Student: The target is a Roadblock/LAMTOR2 domain-containing protein from a Planctomycetota bacterium. Its site combines a strand's exposed backbone with helices bearing greasy and charged side chains. How can a 94-residue minibinder satisfy both?

Target: MDEILVQLNRVRGVGGSLLCSADGLPIATALREGADESRLAAAVASLVESASRMASMLQLGSVASTAATSDTGSILLLAAGNAYLVIVADPAANLALLQLEAKPFVERIAQRLSL

Starting binder: SAEELLERAQEAARRRGNGIYIIIDLSGNRAPGGSPAHAFVVVYIRPNDDGSFDVFVELYNIRDEEAAREFMRRFYDDDEILRALERLFRALLQ

Co-folded model of the target and the binder:
Amino acid sequence: MDEILVQLNRVRGVGGSLLCSADGLPIATALREGADESRLAAAVASLVESASRMASMLQLGSVASTAATSDTGSILLLAAGNAYLVIVADPAANLALLQLEAKPFVERIAQRLSL
Amino acid sequence: SAEELLERAQEAARRRGNGIYIIIDLSGNRAPGGSPAHAFVVVYIRPNDDGSFDVFVELYNIRDEEAAREFMRRFYDDDEILRALERLFRALLQ
């Protein structure tokens, strides 16, 4: 699993990646040296929690993706089977392009998890 | 479109500074008849000088108008969402 994340990190604009469970707990990581993993995990857990609750309040079942963006960088959360692929994006990265570039990796991860 | 919302949110986040835009894509929920539903929630969180936060929410392409109205009524009083968004903001900007 970590090999898939390492390959994803070679995509332009990707500063690190993480695979987590539906509860936001890490399954695999490929984060940059010096990354604050517990801070990122907390952010992911909070994002999953809020997005899931908003979907429920709207009487909708699933969340296809979530993004959080600021002037210092972004996080992109993509559903991959029963897990979430988390991409840490550099400040200059184009999130729409990253989401397109990440699709093959999401498919590979989902396939691996279904085994 | 999801692409347009993401591009606009990134641009706005850079222009405004200290805030965070959250874009939630709910498009995986299909309408009867097979057409994809392209539904989104956009949340903007802005810090105030006194340490509090302003939270704003917009809904896009929510076809169930009753659910959308109920969501807007409940959002600003829902402690679980507001606490989760506060935790998210603190983790991303601290």

Tutor: It must match hydrogen-bonding groups while covering nonpolar surface. Every structure and outcome here is a computer prediction of binding, not a measurement. Each round mutates the running best and is compared with it.

Student: What do A2Y, I23V and I81L do?

Tutor: Binder Ala2 has no steady contact, Ile23 pairs its backbone with target Ala67, and Ile81 rests against target Arg53 and Met57. The set is predicted to be harmless but no improvement, so the start stays. Tyr2 hydrogen-bonds to target Ser65, Val23 keeps the pairing, and Leu81 meets target Ser50, Met54 and Met57, plausibly an equivalent nonpolar fit.

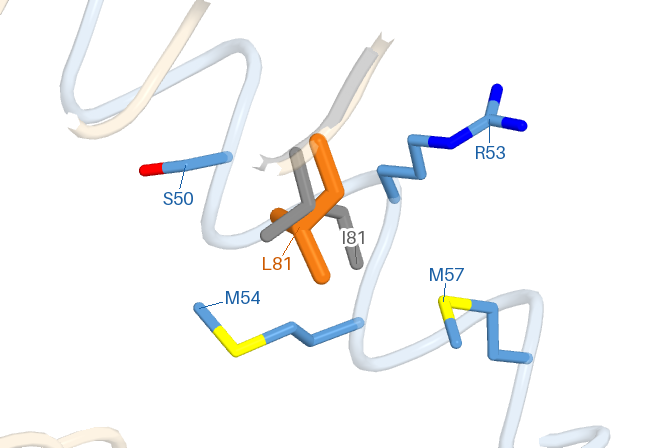
I81L, with the old side chain gray, the new one orange, and target Ser50, Arg53, Met54 and Met57 blue. The close-ups each come from a single predicted structure, whose polar contacts are dashed; the text goes by what most predictions agree on, which may be fewer bonds.

Student: And Q10M, D64S, D78T and A91L?

Tutor: Binder Gln10 hydrogen-bonds to the backbone of target Ala93 and Leu95, and Asp78 forms a salt bridge with target Arg53. Asp64 grazes target Gln59, while Ala91 meets target Arg39 and Ala43. Predicted binding is much weaker. Leu91 reaches target Ala42, but the hydrogen bonds and bridge vanish and the binder's first helix loosens. Losing those polar anchors may explain it.

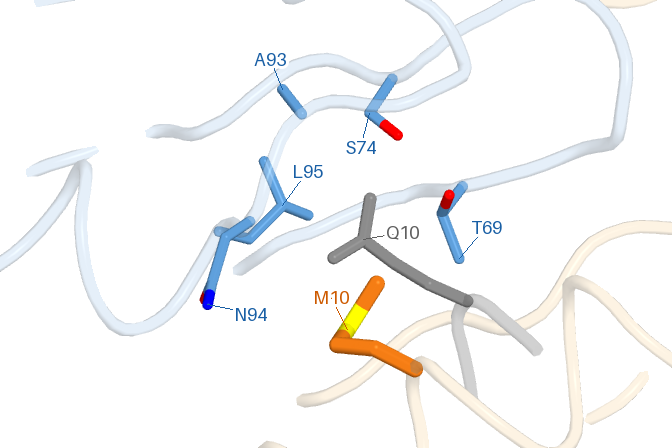
Q10M beside target Thr69, Ala93, Asn94 and Leu95.

Student: What about G19Y, Y21S, A67M and L93W?

Tutor: Binder Gly19 and Leu93 skim target Ser70, Tyr21 pairs with target Thr69, and Ala67 touches target Leu58. This design is predicted to bind worse. Ser21 still pairs, Met67 adds target Gln59, and the new aromatics gain little. Binder Asn29 loses its bond to target Gly61, but the contacts identify no clear cause.

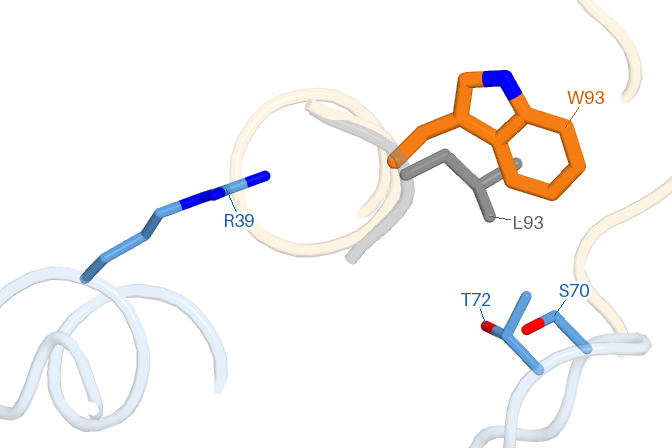
L93W near target Arg39, Ser70 and Thr72.

Student: How do E3A, F71Y, A84V and L93I fare?

Tutor: Binder Phe71 covers target Met54, Met57 and Leu58. Glu3 meets target Ala96, Ala84 meets target Glu49 and Ser50, and Leu93 is peripheral. The combination is predicted to be very damaging. Tyr71 retains only target Met57, Val84 disengages, and binder Leu59 and Ile62 leave target Leu58. Burying a hydroxyl in this greasy patch could be costly.

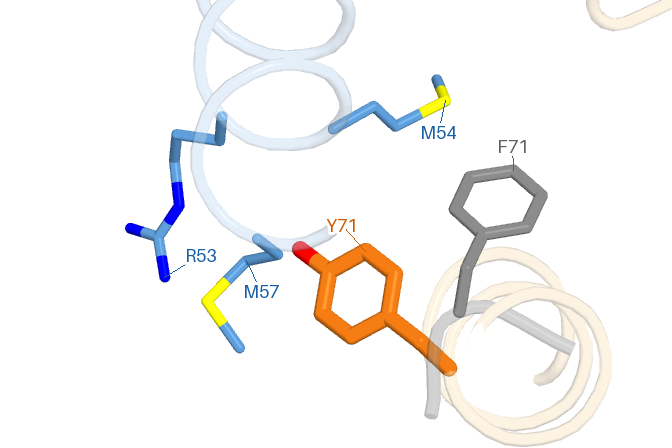
F71Y, with the old binder laid onto the new pose, by target Arg53, Met54 and Met57.

Student: Suppose we take Q10E, G28I and A67L.

Tutor: Binder Gln10 bonds to the target backbone, Gly28 brushes target Ala64, and Ala67 adjoins target Leu58. These mutations are predicted to diminish binding. Glu10 loses the bonds, probably because glutamate cannot donate to backbone carbonyls. Binder Ser27 gains pairing with target Ser62, but Asn29 lets go nearby.

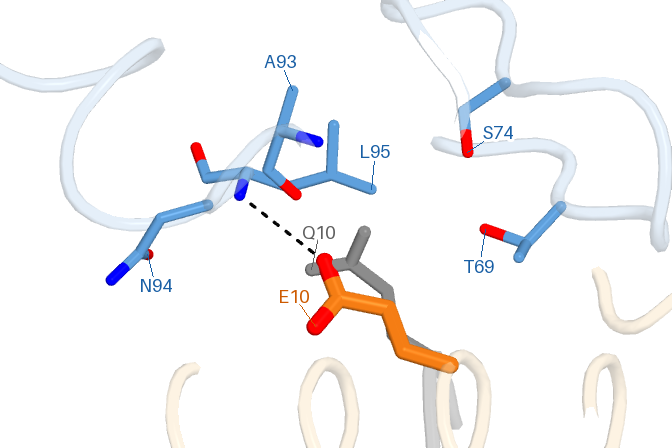
Q10E with target Thr69, Ala93, Asn94 and Leu95.

Student: What happens with I23V, S35W, F75V and R90I?

Tutor: Binder Ile23 pairs with target Ala67, Phe75 grazes target Met54 and Met57, and Ser35 and Arg90 lack steady contacts. The set is predicted to be helpful and becomes the running best. Val23 still pairs, Trp35 stays off the target, and Val75 and Ile90 make only glancing contact. The contacts don't explain the gain, and I23V also appeared in a neutral round.

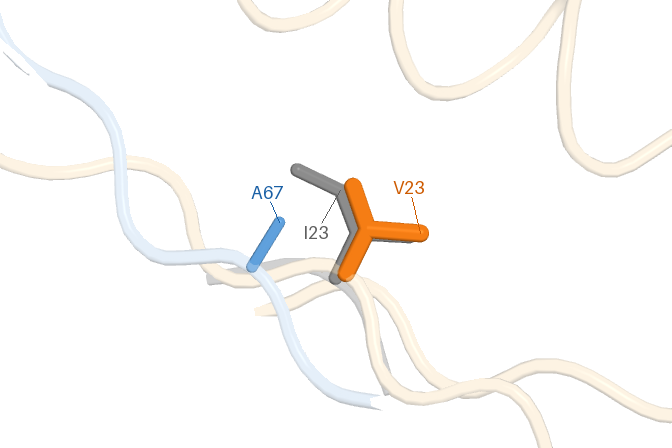
I23V opposite target Ala67.

Student: Where do A9M, I22Q and D25N lead?

Tutor: Binder Ala9 skims target Thr69, Ile22 leans on target Leu47, and Asp25 pairs with target Ala64 and Ser65. The result is predicted to bind far worse. Asn25 keeps the pairing and Gln22 adds a hydrogen bond to target Thr66, yet binder Ile20 and Asn29 lose contacts. An amide beside that leucine may unsettle the strand.

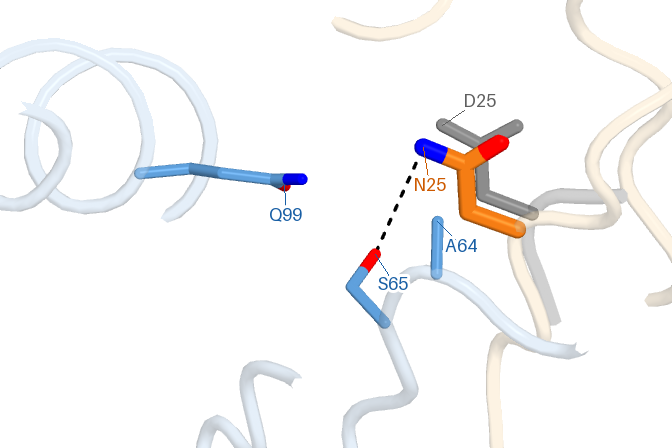
D25N alongside target Ala64, Ser65 and Gln99.

Student: And Q10T, R30Q, E80H and L93N?

Tutor: Besides Gln10's hydrogen bonds, the binder has Glu80 bridging to target Arg53, Leu93 against target Ser70, and Arg30 brushing target Leu60. Predicted binding is weaker. Thr10 seems too short to reach the target backbone, His80 touches the arginine without a bridge, and Gln30 and Asn93 hold nothing steadily.

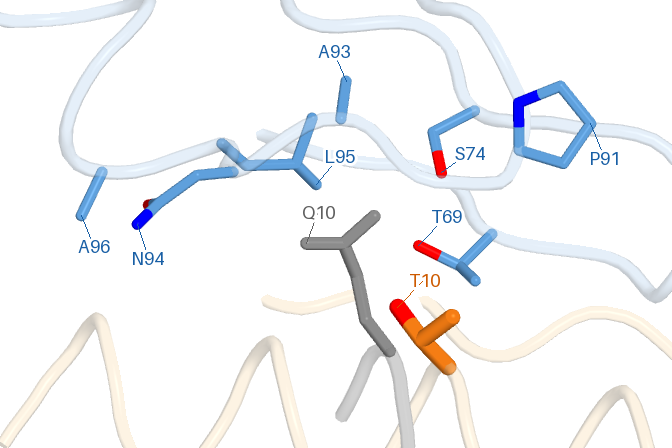
Q10T near target Thr69, Ala93, Asn94 and Leu95.

Student: What of I20L, R30N and R74E?

Tutor: Binder Ile20 contacts target Ala68, Arg30 skirts target Leu60, and Arg74 lies on target Met57, close to the like-charged target Arg53. The mutations are predicted to be tolerated, without displacing the running best. Leu20 adds target Thr69, while Glu74 removes the repulsion but loses most of the methionine contact. Those effects may cancel.

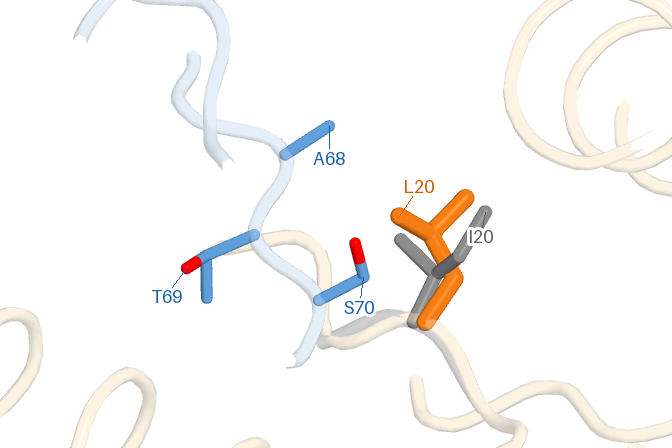
I20L beside target Ala68, Thr69 and Ser70.

Student: How about V43M, D78G, L85Y and L93V?

Tutor: Binder Val43 and Leu85 touch target Met54, Asp78 bridges to target Arg53, and Leu93 meets target Ser70. Together the mutations are predicted to be severely harmful. No reliable bound arrangement emerges, so crowding around the methionine and loss of the bridge are only guesses.

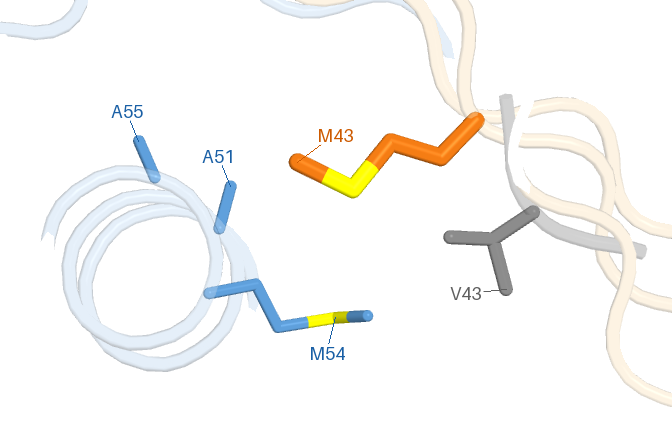
V43M by target Ala51, Met54 and Ala55.

Student: What follows from S27E, A84Q and L92M?

Tutor: Binder Ser27 grazes target Ala64, Ala84 adjoins target Glu49 and Ser50, and Leu92 contacts target Ala43 and Ile75. This trio is predicted to boost binding and is carried forward. Glu27 pairs with the backbone of target Gly61 and Ser62 and adds a further bond to that serine. Gln84 hydrogen-bonds to target Ser46, and Met92 lies against target Ala68 and Ile75. Longer strand pairing and better reach apparently outweigh the loss of binder Asn29's hydrogen bonds and Glu80's bridge.

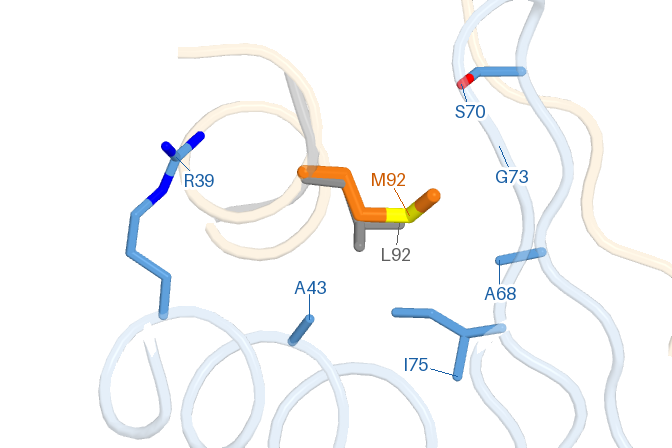
L92M among target Ala43, Ala68, Ser70 and Ile75.

Student: And Y21V, D25F and E27Q?

Tutor: All sit on the binder's pairing strand, with Tyr21 opposite target Thr69, Asp25 opposite target Ala64 and Ser65, and Glu27 opposite target Gly61 and Ser62. The variant is predicted to bind worse. Pairing survives, but Phe25 no longer nestles against target Ser65, and Gln27 bonds to target Ser62 only through its backbone. Side chains seem to matter here too.

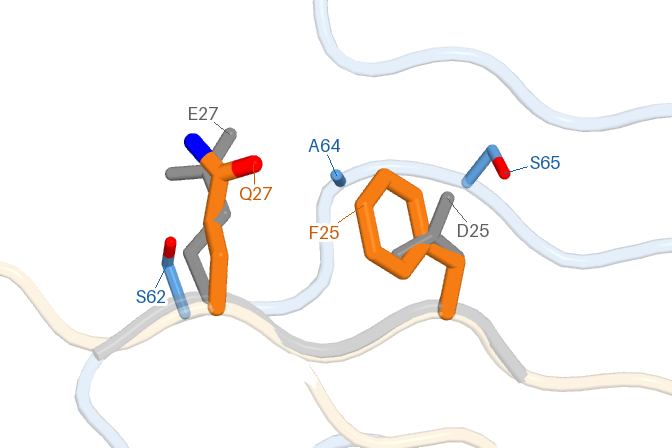
D25F and E27Q facing target Ser62, Ala64 and Ser65.

Student: What do L26F, I81K and L88V bring?

Tutor: Binder Leu26 sits among target Ala55, Leu60 and Val63. Ile81 covers target Arg53, Met54 and Met57, and Leu88 meets target Ala43 and Leu47. Predicted binding is far weaker, with no trustworthy complex. Phenylalanine may be too bulky, valine too short, and lysine repelled by the arginine, but their effects cannot be separated.

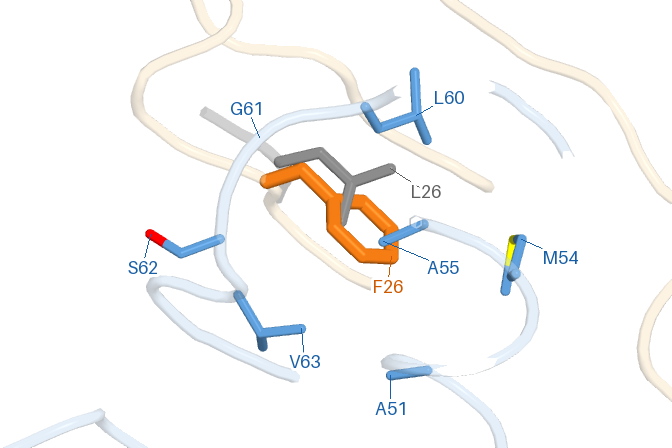
L26F amid target Met54, Ala55, Leu60 and Val63.

Student: How do I62L, A68D and Q84N compare?

Tutor: Binder Ile62 contacts target Leu58, Ala68 just brushes it, and Gln84 bonds to target Ser46. The set is predicted to diminish binding sharply. Leu62 and Asp68 have no steady contact, the shorter Asn84 bonds to target Glu49 instead, and binder Glu27 loses a bond to target Ser62. Charge near the target's leucine may disrupt that corner.

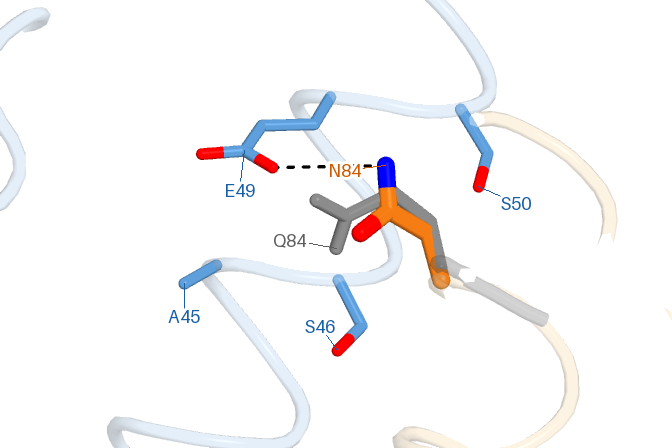
Q84N near target Ser46, Glu49 and Ser50.

Student: What about I22N, D25H, D78Q and I81R?

Tutor: Binder Ile22 touches target Leu47 and Ala68, Asp25 pairs with the target strand, and Asp78 and Ile81 flank target Arg53. These mutations are predicted to be highly damaging, and the binder finds no convincing placement. Likely problems are polar groups on greasy surfaces and a positive charge beside the arginine, now without its bridge.

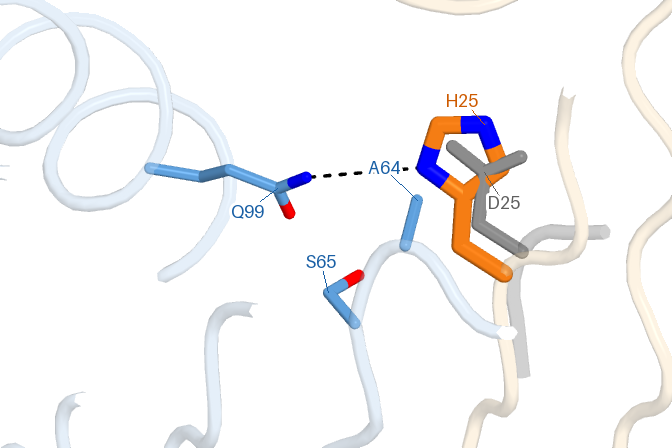
D25H with target Ala64, Ser65 and Gln99.

Student: And Y21W, I22T, D64T and R87I?

Tutor: Binder Tyr21 pairs with target Thr69, Ile22 rests on target Leu47 and Ala68, and Asp64 and Arg87 skim target Gln59 and Ser46, respectively. This design is predicted to bind much worse, again without a dependable pose. Every polar replacement of binder Ile22 accompanies a large drop, which implicates that position without isolating it.

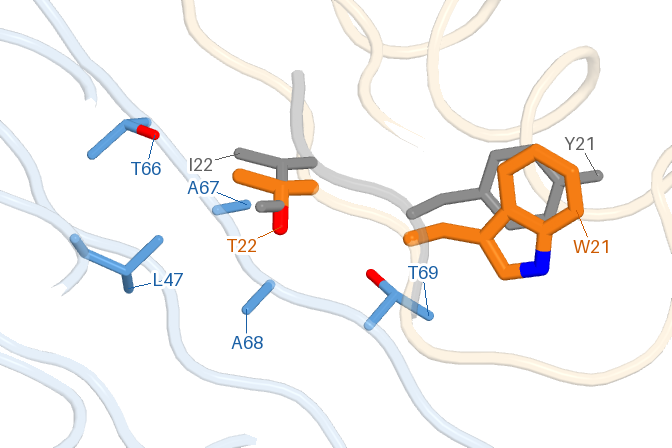
I22T and Y21W by target Leu47, Ala67, Ala68 and Thr69.

Student: Which design comes out best overall?

Tutor: The one carrying I23V, S35W, F75V and R90I, plus S27E, A84Q and L92M. It is predicted to bind better than the start, with a confidently modelled interface.

Final binder: SAEELLERAQEAARRRGNGIYIVIDLEGNRAPGGWPAHAFVVVYIRPNDDGSFDVFVELYNIRDEEAAREFMRRVYDDDEILRQLERLFIAMLQ

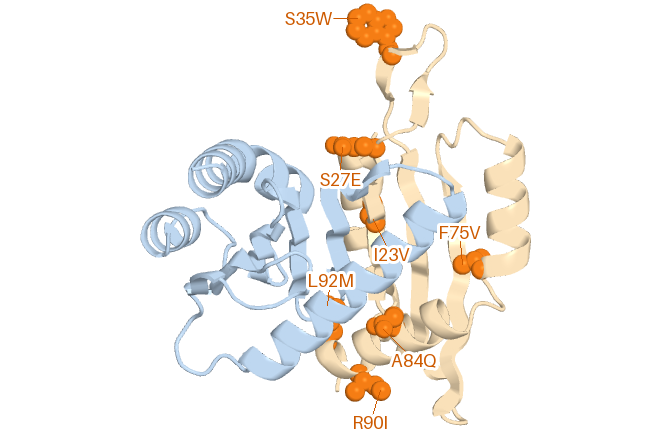
The whole final complex, with the target pale blue, the binder pale orange, and side chains differing from the start as orange spheres.

Student: So what does this target want?

Tutor: Since mutations come in groups, individual preferences are inferences. The predictions favor a binder strand that pairs through positions 21, 23, 25 and 27 with the target stretch from Gly61 to Thr69. They favor snug nonpolar side chains alongside it: binder Ile22 and Leu88 on target Leu47, Leu26 by target Leu60 and Val63, and Met92 on target Ile75. Binder Ile62, Phe71 and isoleucine or leucine at 81 cover the target's Met54, Met57 and Leu58 patch.

Around that core, they favor polar groups with suitable reach: binder Gln10 to the backbone of target Ala93 and Leu95, Glu27 to target Ser62, Gln84 to target Ser46, and Asp78 to target Arg53. They disfavor polar side chains at binder position 22, positive charge at 81, extra bulk or polarity in the core, and giving up the amide at 10 or the acid at 78.